Designing a minibinder against a TetR family regulator

Target, a TetR family transcriptional regulator from Alphaproteobacteria: MTTKAPPPPRQRKERKDNADRRRKQLIEATLRSVVENGLSRTTLATVANAAGLSQGVAVFYFKSKDMLLAAALEYQYSIYADTWRNAVAEAGAEPAERLAALIRADFSPVVCNREALAVWFSFWGEASFRPRYAESARDFDVQRGAALYELCRELLPNASETEARDVAFCIDSLTDGFWQKLYLTPESFSIEEGLRLTMAHLRMVFPAHKTTFAD

Starting binder, a minibinder of 65 residues: MITEEEVRAIMRKYGFKPDSIDEAIDMAFEVANDDDDDDDDDDDDDDAQRQVRALFAELRRAARR

Here is the predicted structure of the unmutated complex.
Amino acid sequence: MTTKAPPPPRQRKERKDNADRRRKQLIEATLRSVVENGLSRTTLATVANAAGLSQGVAVFYFKSKDMLLAAALEYQYSIYADTWRNAVAEAGAEPAERLAALIRADFSPVVCNREALAVWFSFWGEASFRPRYAESARDFDVQRGAALYELCRELLPNASETEARDVAFCIDSLTDGFWQKLYLTPESFSIEEGLRLTMAHLRMVFPAHKTTFAD
Amino acid sequence: MITEEEVRAIMRKYGFKPDSIDEAIDMAFEVANDDDDDDDDDDDDDDAQRQVRALFAELRRAARR
């Protein structure tokens, strides 16, 4: 029986990586449960069972349902942020191409699907009663808002800061509105229509860049 | 300065079965090595949540010896 001092730095890193992997396993099970059972019927017990773990282990990793749900929301945000950030990074240097890539990412299958939308609208429906959800979203919202604002400043060099900020806010709000239509009325509104209408709006706001925002 | 045997013994004391210990052991080491930043839950912890909080406290105390 060998007793050791605190694990060597490499062993500690491996344990942290394994703990992070278990945490992610529970988070992913949580997102599935929100889709299948709704947010109100998602519990530490149902998530643990879906992950093949005991409730005690789930409580060990996430002290409460509220903390588990907030972590799941943060994970959802990270997938969303990675998707639009990667699209912008791959689009090259031109600001109109970067904005078009950001918008196309919002309508891509990775982030714009029935399951993802169900998660978003479940959490947004509870946001006013759960301050921890706002905390989970804060950095992601700031980063996306800044990215949109910077693109609008580059595309409207003669506009005031207030005008660029308003345009960026309206673009972000418009895509949220189309996500809502996709979620609430999927039989009468499509991803293709949402993308088409957003690009049509961008052609109106940025007429010098119409070819970049073509259908 | 806590060993895996000590962590497992503490977890058994709190009712974890062998399979659950294996699944949670890496997190238990992270808790033991963390600064004592106990972000308490609101209000109405059930018995399981109170037991986990006590377990965390014991892991931290054992690591600091």

The site lies toward the target's N-terminus. It includes a largely charged helical stretch from Arg15 to Arg23 and a more hydrophobic stretch from Leu53 to Tyr61, followed by Lys63 in a loop. All structures and outcomes here are computer predictions, untested by experiment. Each mutant is compared with the reference, the leading design at that point. The first reference is the starting binder, which has no reliably predicted position on the target.

1. What does Leu59Asn, in the binder's third helix, do? The mutant is inferior by the score and is set aside. Neither version docks convincingly, so contacts cannot explain the result. Asparagine is more polar than leucine and less suited to helices, which may matter to the fold.

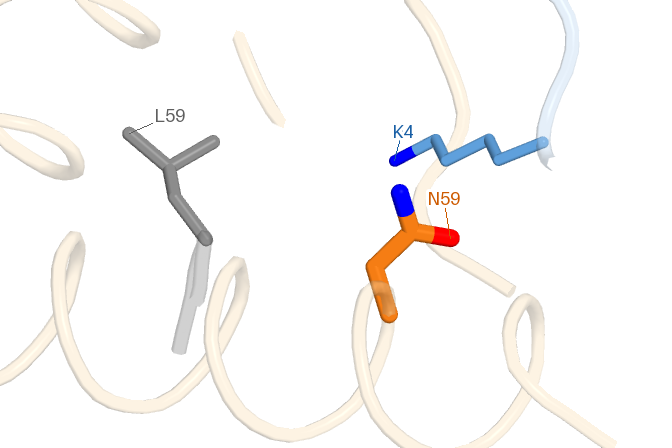
Leu59Asn with the two designs superimposed, showing the old side chain in gray, the new one in orange and target Lys4 in blue. In every panel, a dashed line is a polar contact in that particular model; the text goes by what most predictions agree on, which may be fewer bonds.

2. How does Leu59Pro fare at the same position? It is predicted to be damaging, and Leu59 stays. Again there is no trustworthy complex to inspect. Proline lacks the backbone NH that a helix uses for hydrogen bonding, so both replacements may weaken this helix.

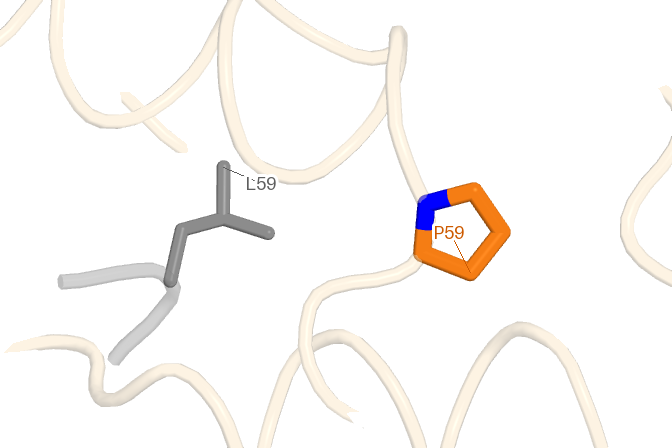
Leu59Pro with the two designs superimposed and no target residue near enough to draw.

3. What follows from Glu23Asp, in the second helix? Predicted affinity increases, and this mutant becomes the reference. The binder now takes up a defined position. Asp23 forms a salt bridge and a backbone hydrogen bond with target Arg22, and rests against Leu53 and Val57. The charge is unchanged, so the shorter side chain probably places the carboxylate better for the arginine.

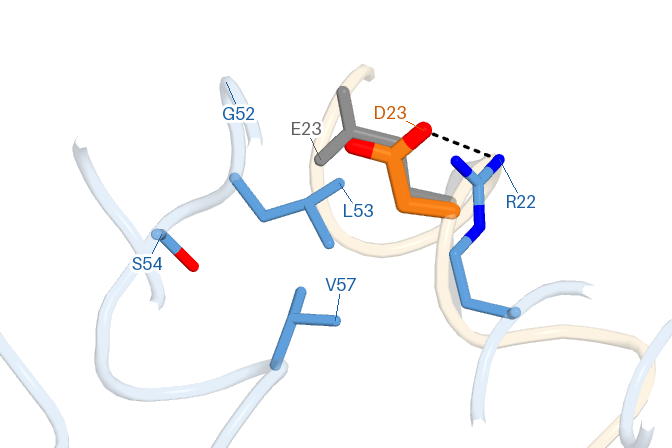
Glu23Asp beside target Arg22, Leu53, Ser54 and Val57.

4. How does Val31Leu, further along that helix, compare? It brings a large predicted loss and is dropped. Val31 only grazes target Phe60, and with leucine the binder can no longer be placed reliably. So light a contact hardly explains the result, though the longer side chain may crowd its surroundings.

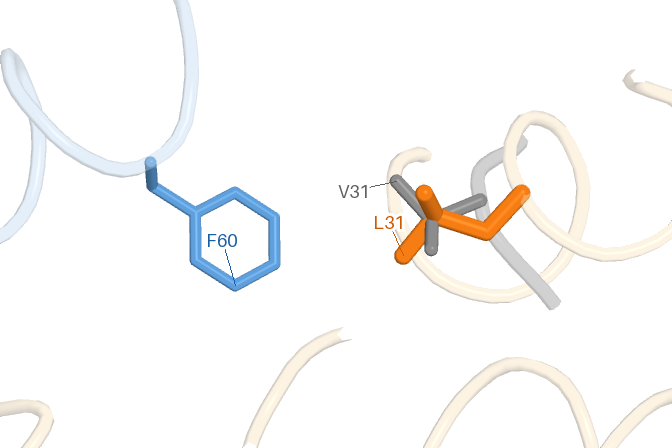
Val31Leu with the two designs superimposed, near target Phe60.

5. What is the effect of Phe56Arg, in the third helix? The replacement is predicted to be advantageous and is carried forward. Phe56 lies against target Phe60 and Lys63. Arg56 keeps the Phe60 contact and adds a hydrogen bond to that residue's backbone, suggesting that a long side chain with a donor at its tip suits this spot. Elsewhere, binder Leu59 reaches Phe60 and Asp23 gains a backbone hydrogen bond with Tyr61, while binder Glu30 loses its bond to the backbone of Lys16.

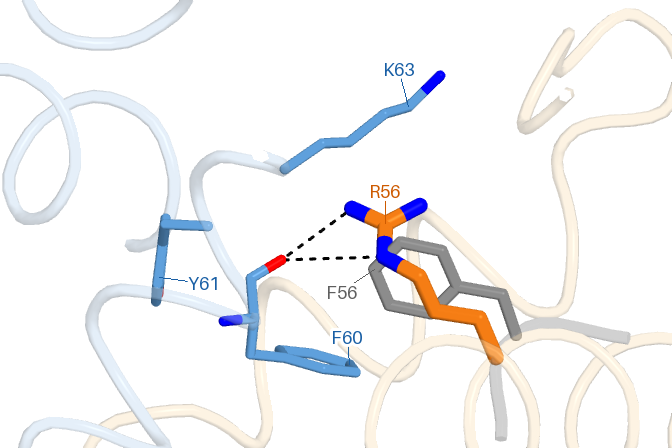
Phe56Arg beside target Phe60, Tyr61 and Lys63.

6. What happens with Asp40Tyr, in the binder's aspartate-rich loop? The mutant is expected to be a much weaker binder, so the reference stands. Asp40 has no lasting contact with the target, yet with tyrosine the docking becomes uncertain. The contacts offer no explanation, although an aromatic ring in place of a charge might alter how the loop behaves.

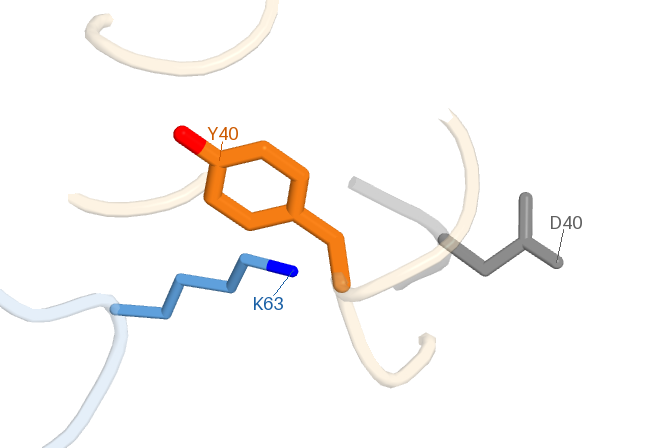
Asp40Tyr with the two designs superimposed, near target Lys63.

7. Where does Val52Met, in the third helix, leave the design? It is predicted to be tolerated, with essentially no change, and is not adopted. Both side chains lie against target Val59 and Phe60. This hydrophobic patch seems to accept either shape, and methionine's extra length finds no new partner.

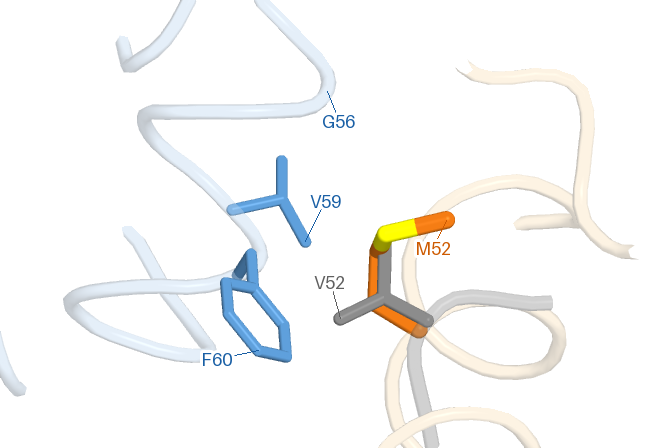
Val52Met beside target Gly56, Val59 and Phe60.

8. What does Asp26Gln do in the second helix? Predicted affinity decreases sharply, and Asp26 is retained. The aspartate nestles against target Arg15, Asn18 and Ala19, forming a salt bridge with the arginine and a hydrogen bond with the asparagine. With glutamine, no dependable binding position remains. Losing the charge is a likely cause, although the side chain also grows longer.

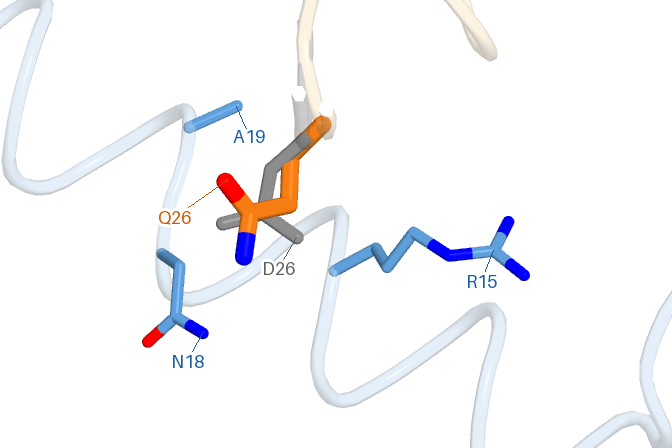
Asp26Gln beside target Arg15, Asn18 and Ala19.

9. How does Asp40Glu perform in the loop? It is about level by the score, and the reference is unchanged. Neither acid holds a consistent contact with the target. Taken with the tyrosine mutant, this suggests that position 40 prefers an acidic, or at least non-aromatic, residue for reasons beyond direct contact.

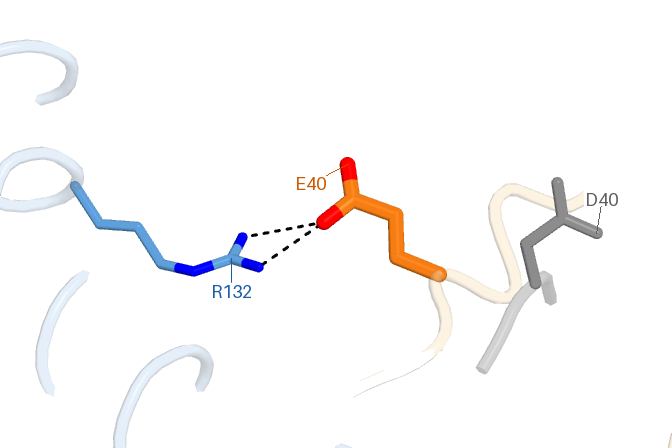
Asp40Glu near target Arg132.

10. What comes of Phe29His, in the second helix? This mutant is far inferior by the score and is discarded. Phe29 lies against target Arg15, whereas the histidine version has no well-defined placement. A phenyl ring can cover an arginine's aliphatic stem or attract its positive charge, and the smaller, more polar imidazole probably does this less well.

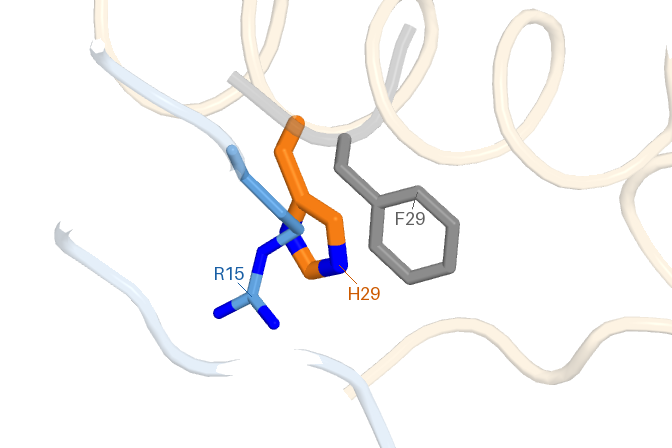
Phe29His beside target Arg15.

11. What about Asp43Asn, in the loop? Predicted affinity is roughly unchanged, and Asp43 stays. Neither residue engages the target persistently. This particular charge appears dispensable, at least when the replacement is polar and similar in size.

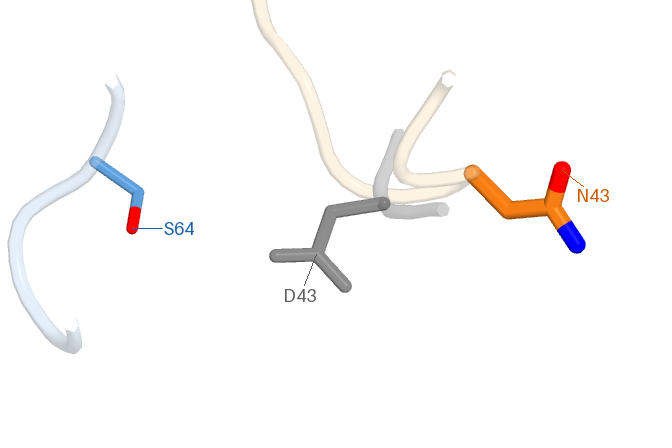
Asp43Asn near target Ser64.

12. How does the design respond to Met27Gly, in the second helix? The result is a predicted gain, giving a new reference. Met27 touches target Ala19, Phe60 and Tyr61, while Gly27 gives up that packing and makes a backbone hydrogen bond with Tyr61. Glycine usually destabilizes a helix, but here it may let the backbone approach the target more closely. Binder Glu30 leaves Lys16 and forms a salt bridge with Arg23, though it also comes near the like-charged target Asp20. Binder Met1 picks up a contact with Lys4.

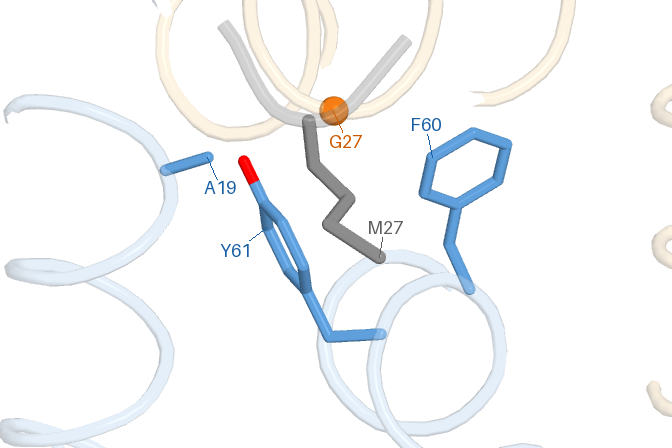
Met27Gly beside target Ala19, Phe60 and Tyr61.

13. What does Asp23Glu, restoring the original residue, do in this setting? The mutant is expected to be a weaker binder, and Asp23 is kept. Glutamate preserves the backbone hydrogen bonds with target Arg22 and Tyr61 and the contacts with Leu53 and Val57. It lies against Arg22 but forms no salt bridge, and binder Met1 loses touch with Lys4. This supports the inference that the acid's length matters as well as its charge.

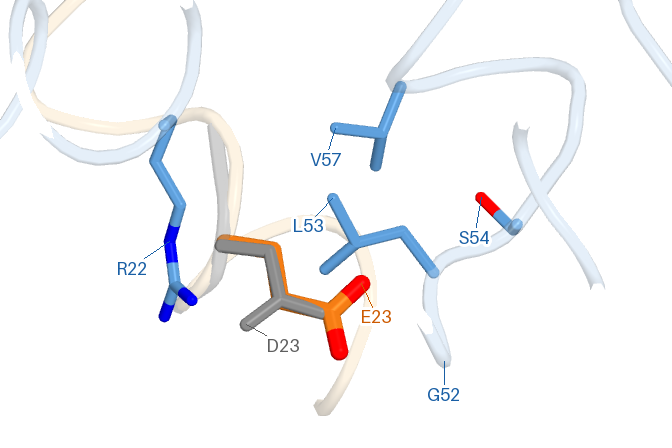
Asp23Glu beside target Arg22, Leu53, Ser54 and Val57.

14. What is the outcome of Ala48Leu, in the third helix? It is superior by the score and becomes the reference. Alanine scarcely reaches target Val59, while leucine spreads across Gln55, Gly56 and Val59. Target Gly56 has no side chain, which plausibly leaves room for the larger group to bury more surface. The predicted gain comes despite losing the binder's Asp38 salt bridge with Lys63, its Gln49 contact with Val59 and its Met1 contact with Lys4.

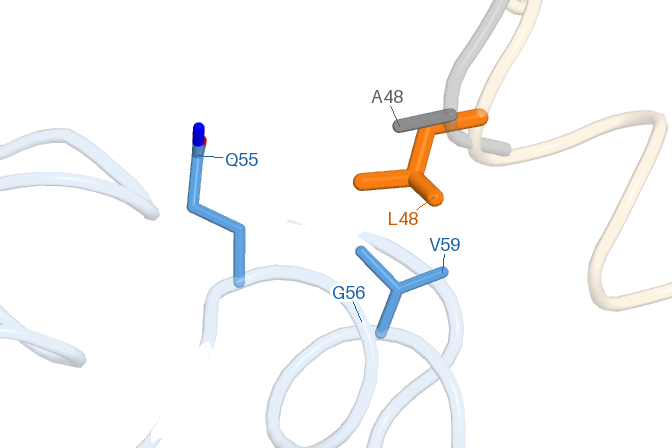
Ala48Leu beside target Gln55, Gly56 and Val59.

15. How does Ala24Met, in the second helix, turn out? It is predicted to be neutral and is not carried forward. Both residues touch target Val57 and Phe60. Binder Gln49 regains Val59, but Phe16 loses Val57, Asp26 loses Ala19, and Asp23 loses its backbone hydrogen bond with Arg22. The added bulk seems to rearrange the interface without a net benefit.

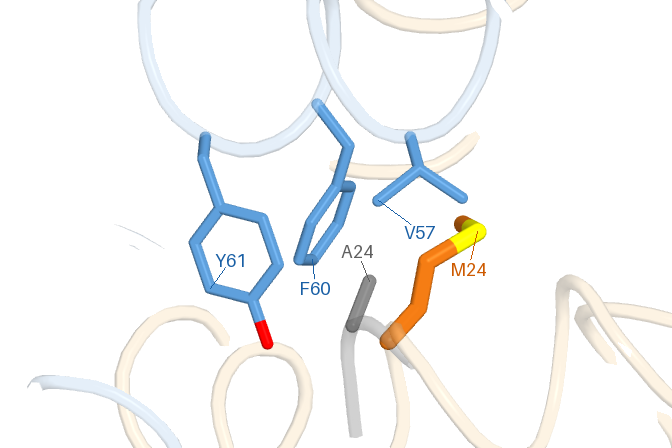
Ala24Met beside target Val57, Phe60 and Tyr61.

16. What does Ile10Leu do in the first helix? Predicted affinity stays about the same, and Ile10 remains. Neither isomer maintains contact with the target. Binder Arg56 gains a contact with Lys63, while Asp23 loses its packing and backbone hydrogen bond with Arg22, shifts that have little overall effect.

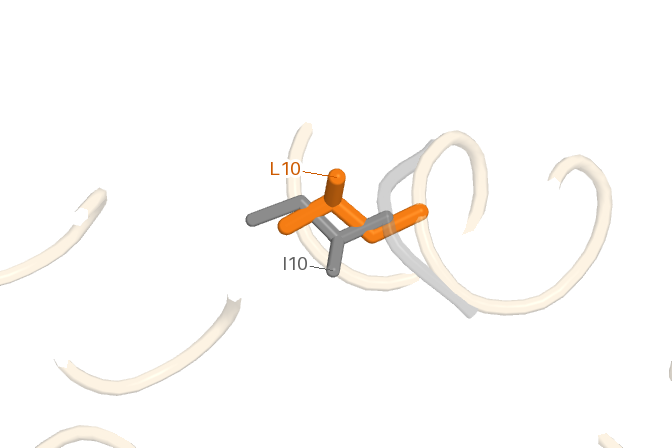
Ile10Leu, with no target residue near enough to draw.

The best design overall is Glu23Asp+Met27Gly+Ala48Leu+Phe56Arg. It is far superior to the starting binder by the score, and its interface is predicted with confidence.

Final binder: MITEEEVRAIMRKYGFKPDSIDDAIDGAFEVANDDDDDDDDDDDDDDLQRQVRALRAELRRAARR

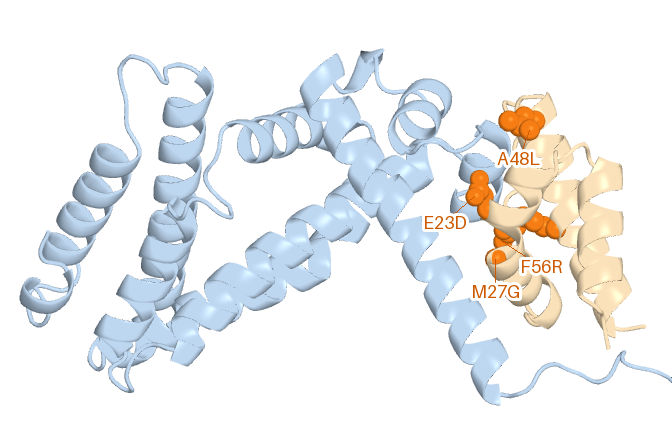
The whole final complex, with the target in pale blue, the binder in pale orange and side chains that differ from the start as orange spheres.

Against the target's charged helix, the predictions favor short acids and an aromatic ring on the binder's second helix. Asp23 pairs with Arg22, Asp26 engages Arg15 and Asn18, and Phe29 covers Arg15. Binder Glu4 and Glu30 add salt bridges with Arg15 and Arg23, although neither position is varied here.

Around target Val57, Val59 and Phe60, the predictions favor hydrophobic side chains sized to the available space. Leucine is preferred to alanine at binder position 48, while alanine at 24 and valine at 31 and 52 are already large enough. Binder Ala28, Leu55 and Leu59 help surround Phe60. Two polar contacts complete this region: glycine at 27 offers its backbone to Tyr61, and arginine at 56 bonds to the backbone of Phe60.

The predictions argue against lengthening the acid at binder position 23, and against glutamine at 26, histidine at 29 and leucine at 31. Asparagine and proline at 59 are also disfavored, though judged only in the poorly docked starting binder. Away from direct contacts, conservative replacements at 10, 40 and 43 make little predicted difference, but tyrosine at 40 is best avoided.